Biochemist: The target is hemerythrin subunit A from Sipunculus nudus: MPFPVPDPFVWDTSFQVFYFELDEKHRGIFQALFALGNDNNPSNLKLLYRVTANHFAEEEGFMQTANYGGYRSHKVLHEDFLAKLRSFKAPVPDKDVYFAKDWLVQHIKTIDFKYKNLL

The starting binder is a nanobody: EVQLLESGGGEVQPGGSLRLSCAASGFTDDINRMSWYRQAPGKQREWVSTIFSFGSKLYAESVKGRFTISRDNAKNTLYLQMSSLRAEDTAVYYCATLSYGRIRGRLVVREYWGQGTLVTVKP

Backbone model:
Amino acid sequence: MPFPVPDPFVWDTSFQVFYFELDEKHRGIFQALFALGNDNNPSNLKLLYRVTANHFAEEEGFMQTANYGGYRSHKVLHEDFLAKLRSFKAPVPDKDVYFAKDWLVQHIKTIDFKYKNLL
Amino acid sequence: EVQLLESGGGEVQPGGSLRLSCAASGFTDDINRMSWYRQAPGKQREWVSTIFSFGSKLYAESVKGRFTISRDNAKNTLYLQMSSLRAEDTAVYYCATLSYGRIRGRLVVREYWGQGTLVTVKP
Repeated sequence: MPFPVPDPFVWDTSFQVFYFELDEKHRGIFQALFALGNDNNPSNLKLLYRVTANHFAEEEGFMQTANYGGYRSHKVLHEDFLAKLRSFKAPVPDKDVYFAKDWLVQHIKTIDFKYKNLL
Repeated sequence: EVQLLESGGGEVQPGGSLRLSCAASGFTDDINRMSWYRQAPGKQREWVSTIFSFGSKLYAESVKGRFTISRDNAKNTLYLQMSSLRAEDTAVYYCATLSYGRIRGRLVVREYWGQGTLVTVKP
């Protein structure tokens, strides 16, 4: 069963990875996607890209510090998503906003959950 | 009509290989992600692998390194190349994807599933 995309798109404790800094940045991405969905403009799209890229950099830093074995494959997934976000132009079609929400949900719950207790 | 049709299942010895296919038809929008799931007898359905339209691939830990997901976007066909098969890989394999529709202009997202194809790895 794929994980449901929340509606409204708001972070909740089912997404916890139990690292304060990473959970806070996940919340920031949820907030940026919610904002883009409600006010679909270039400024909110740029914000989404920036908070996402900042989170990926911090998360990858945690992985490098911990010598996490999944670091390289995880980073490739991050690079692919950032490239996808760069391809967007505001106003972003609602299907593409949903795609980004869906990607984030599946990524956190299938890929990020693997690093629980290992960073 | 939206349809997903799996094929390629069969019996195989341990260590063997199979290639599953899932043909998608009737979708009116781009298919943004496609997934494989499996259900062993008496067990809950479990996620196996996902591929996004931009090429990103995800694998369950139990199949990583042995299974390869791919898709042919021109044919709307999903593949799962399975190798180094083990008895615990015995299951009905399903493909699933999302379909996008509209009700009064609002985006509606539905999940679609195929009927499944049986893979049996002999003990």

Where do they meet?

Structural biologist: Mostly on target helices between Ser73 and Lys114, plus the target's N-terminus, with each chain numbered sequentially rather than by an antibody scheme. The binder uses all three CDR loops and some framework. Every structure and binding outcome here is computed, not measured.

Biochemist: Val109 in the binder's CDR3 rests against target Tyr98. Is binding up, down or flat after Val109Gly?

Structural biologist: Far down, by prediction, so the starting design remains our reference. No reliable bound arrangement emerges. Glycine probably costs a hydrophobic contact and loosens the loop.

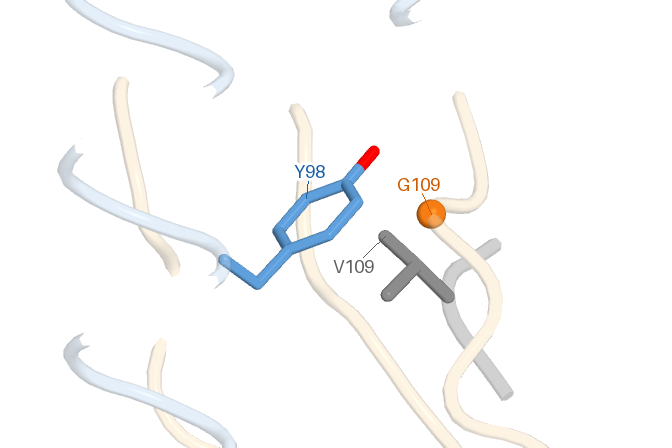
Val109Gly beside target Tyr98, with the old side chain gray, the new residue orange and the target blue. The close-ups each come from a single predicted structure, whose polar contacts are dashed; only those that persist from model to model count as bonds in the text.

Biochemist: In CDR2, Leu58 touches target Leu77 and Ile111. How would Leu58Tyr change engagement?

Structural biologist: It strengthens predicted engagement, and this design becomes the reference. Tyrosine keeps both contacts, lies against target His107, and hydrogen-bonds to Trp103 and His107. Binder Lys64 also gains a hydrogen bond to target Ser73. A flat ring may fit this patch better than a branched chain.

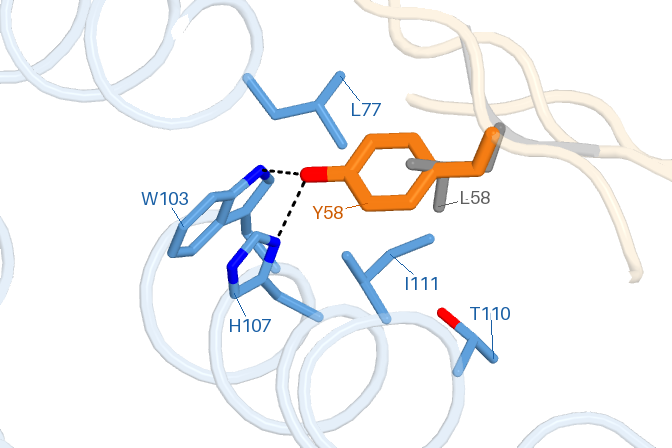
Leu58Tyr among target Leu77, Trp103, His107, Thr110 and Ile111.

Biochemist: What outcome is expected from Tyr58His, which replaces that hydrogen-bonding tyrosine with a smaller ring?

Structural biologist: Probably unchanged binding, and the reference keeps Tyr58. Histidine retains target Leu77 and Ile111 but loses the His107 packing and both hydrogen bonds. That suggests the ring matters more than those bonds.

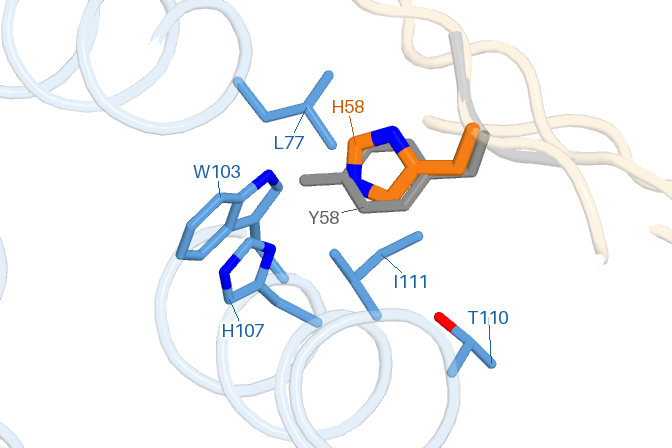
Tyr58His among target Leu77, Trp103, His107, Thr110 and Ile111.

Biochemist: Ser53, also in CDR2, only grazes target Phe99. Up, down or flat with Ser53Phe?

Structural biologist: Predicted binding is sharply down, so serine stays. There is no trustworthy complex to inspect, but the position may lack room for a bulky ring.

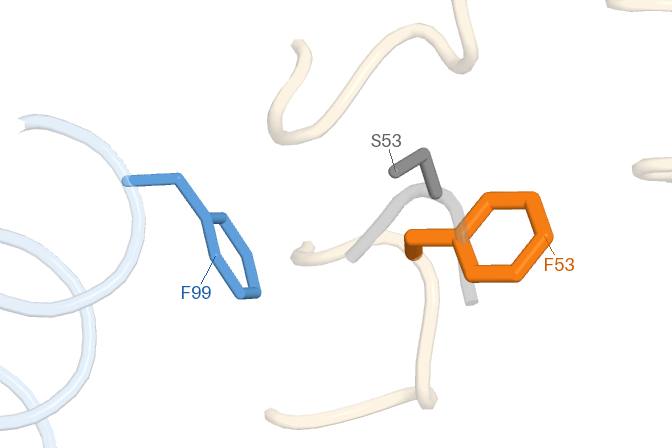
Ser53Phe beside target Phe99.

Biochemist: Its neighbor Phe54 nestles among target Asp80, Phe81, Lys84, Phe99 and Trp103. What would Phe54Tyr do to engagement?

Structural biologist: It greatly weakens modelled engagement, and Phe54 stays. Tyrosine loses target Phe81 and trades packing against Trp103 for a hydrogen bond. Among other changes, binder Arg33 stops packing against target Asp102 and Gln106. This largely aromatic pocket seems to accommodate the extra hydroxyl poorly.

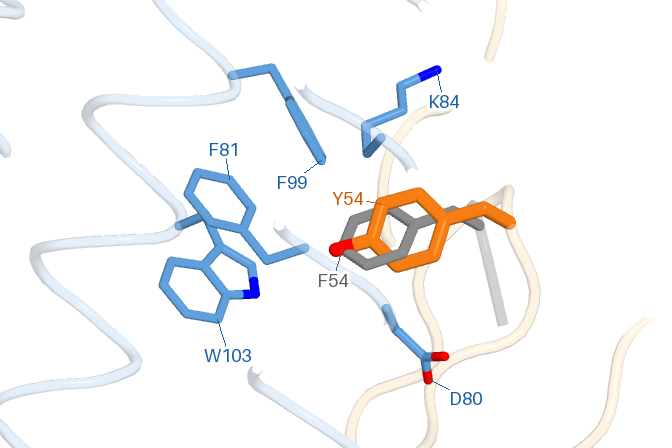
Phe54Tyr among target Asp80, Phe81, Lys84, Phe99 and Trp103.

Biochemist: Phe52 in the same loop contacts target Phe99 and Trp103. What should we expect of Phe52Trp?

Structural biologist: Much improved binding is predicted, and the reference now carries Trp52 with Tyr58. Tryptophan keeps both aromatic partners and also reaches target Asp102 and Gln106. Its larger ring system plausibly covers more of the helix face.

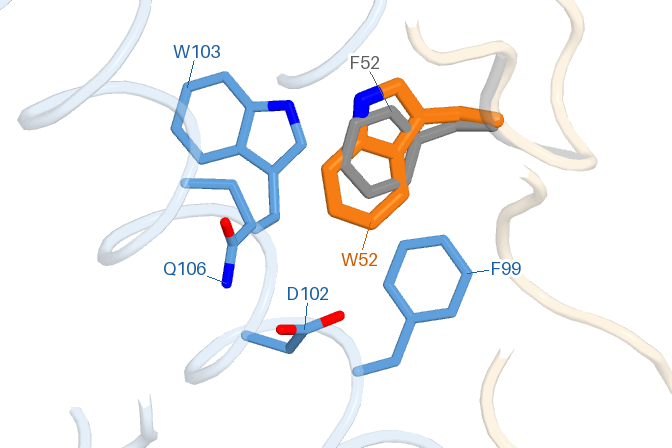
Phe52Trp against target Phe99, Asp102, Trp103 and Gln106.

Biochemist: Back in CDR3, Leu107 lies against target Asp94, Lys95 and Tyr98. Does Leu107Phe send binding up or down, or leave it flat?

Structural biologist: Down in the prediction, so leucine stays. Phenylalanine touches the same three residues, so its own contacts don't explain the drop. Elsewhere some contacts form, while binder Asn32 loses target Phe99 and binder Phe54 loses target Phe81. The added bulk may disturb the wider fit.

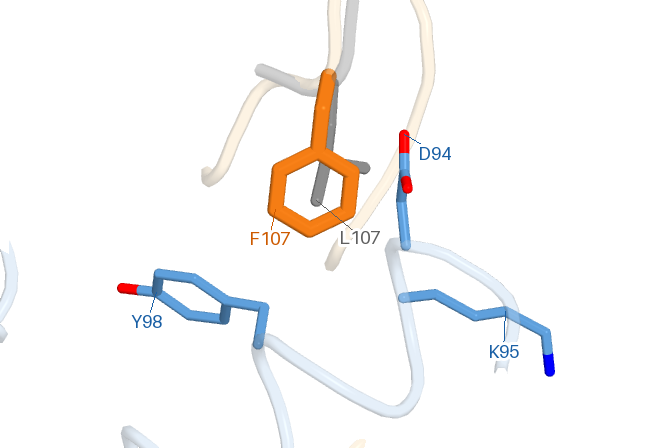
Leu107Phe beside target Asp94, Lys95 and Tyr98.

Biochemist: How would engagement respond if that leucine became polar, with Leu107Gln?

Structural biologist: It is computed to weaken greatly, and Leu107 again stays. Of the three target partners, glutamine keeps only Tyr98. Other contacts rearrange, with binder Trp47 losing target Thr110. Both substitutions suggest a preference for a medium-sized hydrophobic side chain.

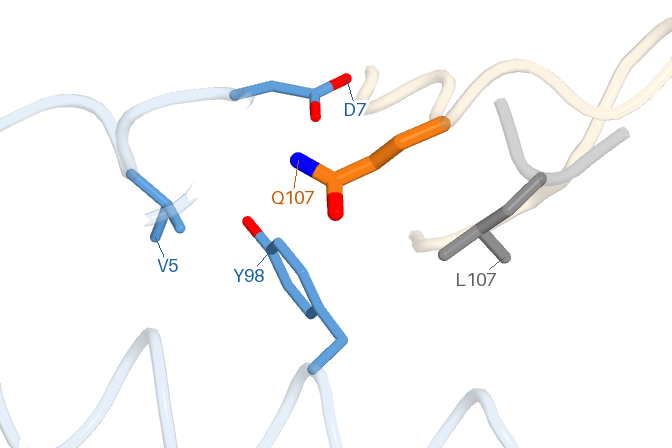
Leu107Gln with target Val5, Asp7 and Tyr98, the old binder superimposed on the new pose.

Biochemist: Ser56 in CDR2 touches target Asp80 and hydrogen-bonds to it. What is the expected outcome of Ser56Lys?

Structural biologist: Probably much diminished binding, so serine is retained. Lysine could in principle pair with aspartate, but the prediction settles on no dependable arrangement. The long side chain may simply not fit.

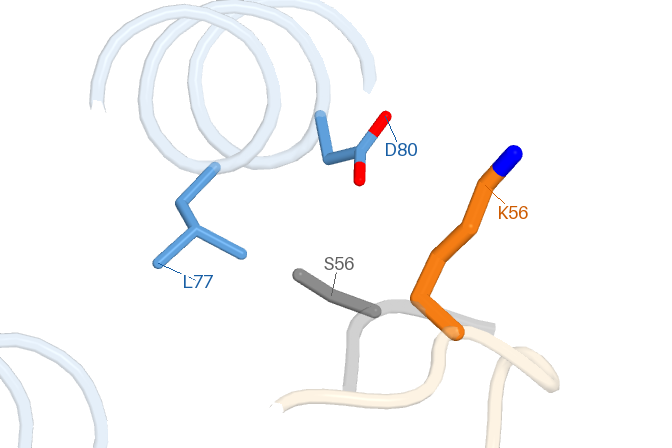
Ser56Lys near target Leu77 and Asp80.

Biochemist: Ser56Asn puts a neutral amide beside target Asp80 instead. Up, down or flat?

Structural biologist: Far down, as modelled, and Ser56 stays. Asparagine hydrogen-bonds to target Asp80 and Trp103 and touches Leu77, while contacts elsewhere come and go, including loss of the bond from binder Lys64 to target Ser73. The contacts don't readily explain so large a drop, though both replacements point to a size limit.

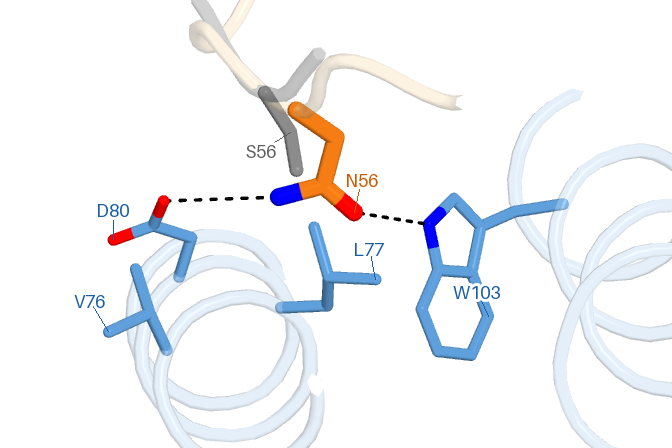
Ser56Asn among target Val76, Leu77, Asp80 and Trp103.

Biochemist: Tyr100 in CDR3 leans on target Lys95 and Tyr98. How would Tyr100Trp alter engagement?

Structural biologist: It weakens predicted engagement, leaving the reference as it is. Tryptophan keeps target Lys95 but loses Tyr98, and the salt bridge from binder Asp29 to target Lys95 is among the other losses. The larger ring may not seat properly against Tyr98.

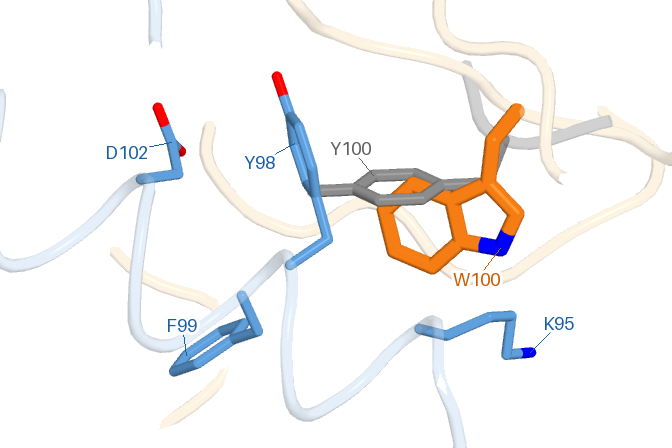
Tyr100Trp near target Lys95, Tyr98, Phe99 and Asp102.

Biochemist: And what is expected from Tyr100Phe, which removes only that tyrosine's hydroxyl?

Structural biologist: Slightly improved binding is predicted, so Phe100 joins the reference. It keeps target Tyr98 and gives up Lys95. That hints that Tyr98 is the more useful partner, although the contacts don't account for the small gain.

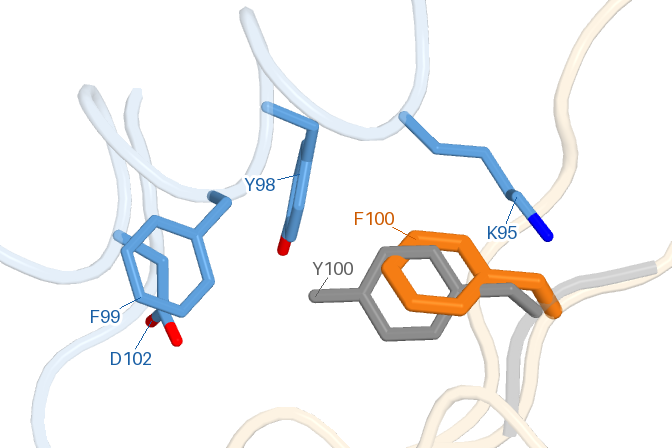
Tyr100Phe near target Lys95, Tyr98, Phe99 and Asp102.

Biochemist: Binder Trp52 spans target Phe99, Asp102, Trp103 and Gln106. Is binding up, down or flat after the reversal Trp52Phe?

Structural biologist: Steeply down, by prediction, so Trp52 stays. Phenylalanine loses target Asp102 and keeps the other three. Binder Asn32 and Leu98 pick up contacts with Asp102, but these apparently cannot replace the broad indole ring.

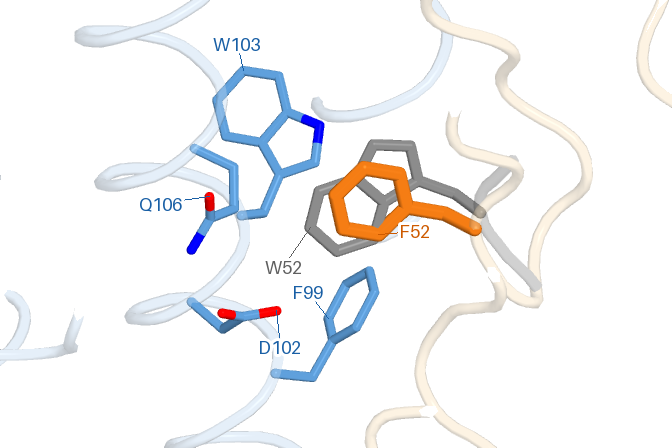
Trp52Phe against target Phe99, Asp102, Trp103 and Gln106.

Biochemist: Binder Phe54 still occupies the pocket lined by target Phe81, Phe99 and Trp103. How would Phe54Val affect engagement?

Structural biologist: It severely weakens modelled engagement and is not carried forward. Valine packs only against target Phe99, while its backbone hydrogen-bonds to target Lys84. The binder shifts, and its Arg33 loses the salt bridge to target Asp102. Valine is probably too small to fill the pocket.

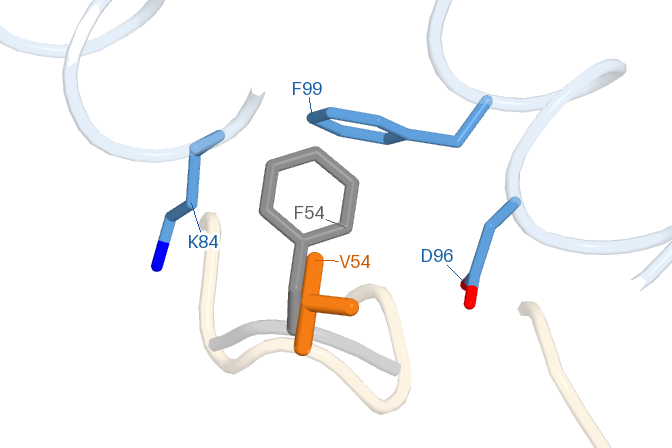
Phe54Val with target Lys84, Asp96 and Phe99, the old binder superimposed on the new pose.

Biochemist: What should we expect if the mutation Trp52Ile replaces the ring covering target Phe99, Asp102, Trp103 and Gln106?

Structural biologist: Much poorer binding is expected, and tryptophan stays. The binder cannot be placed with confidence. Hydrophobicity alone seems insufficient without a wide, flat surface.

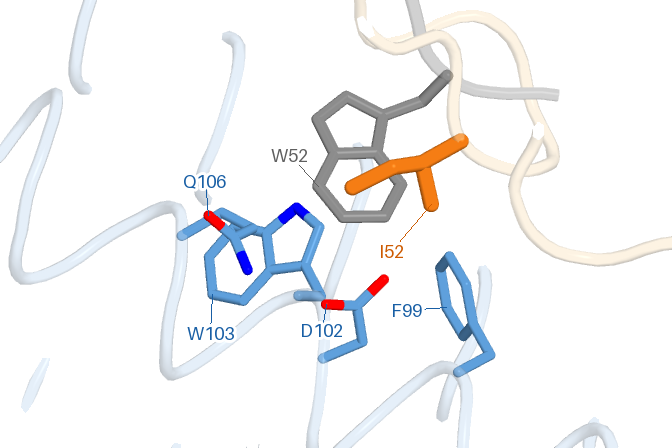
Trp52Ile with target Phe99, Asp102, Trp103 and Gln106.

Biochemist: Which design is best overall?

Structural biologist: The one combining Phe52Trp, Leu58Tyr and Tyr100Phe. Its predicted binding is far better than the starting design's, and its interface is confidently modelled.

Its sequence is: EVQLLESGGGEVQPGGSLRLSCAASGFTDDINRMSWYRQAPGKQREWVSTIWSFGSKYYAESVKGRFTISRDNAKNTLYLQMSSLRAEDTAVYYCATLSFGRIRGRLVVREYWGQGTLVTVKP

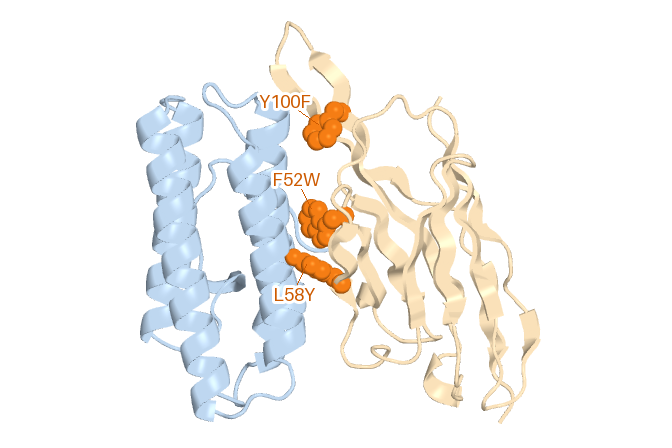
The final complex, with the target pale blue, the binder pale orange, and the side chains from Phe52Trp, Leu58Tyr and Tyr100Phe as orange spheres.

Biochemist: So what does this target want from a binder?

Structural biologist: The predictions favor an aromatic CDR2: tryptophan at 52 across target Phe99 to Gln106, phenylalanine at 54 in the pocket by target Phe81, and tyrosine or histidine at 58 over target Leu77 and Ile111. Between them, they favor small serines at 53 and 56. In CDR3, they favor Phe100, Leu107 and Val109 around target Tyr98. Salt bridges to target Asp94, Lys95, Asp102 and Lys114 accompany this packing, though no mutation tests them directly.

They disfavor enlarging the binder's serines, shrinking 52, 54 or 109, adding a hydroxyl at 54, adding bulk at 100 or 107, and making 107 polar. Matching shape appears to count for more than adding hydrogen bonds.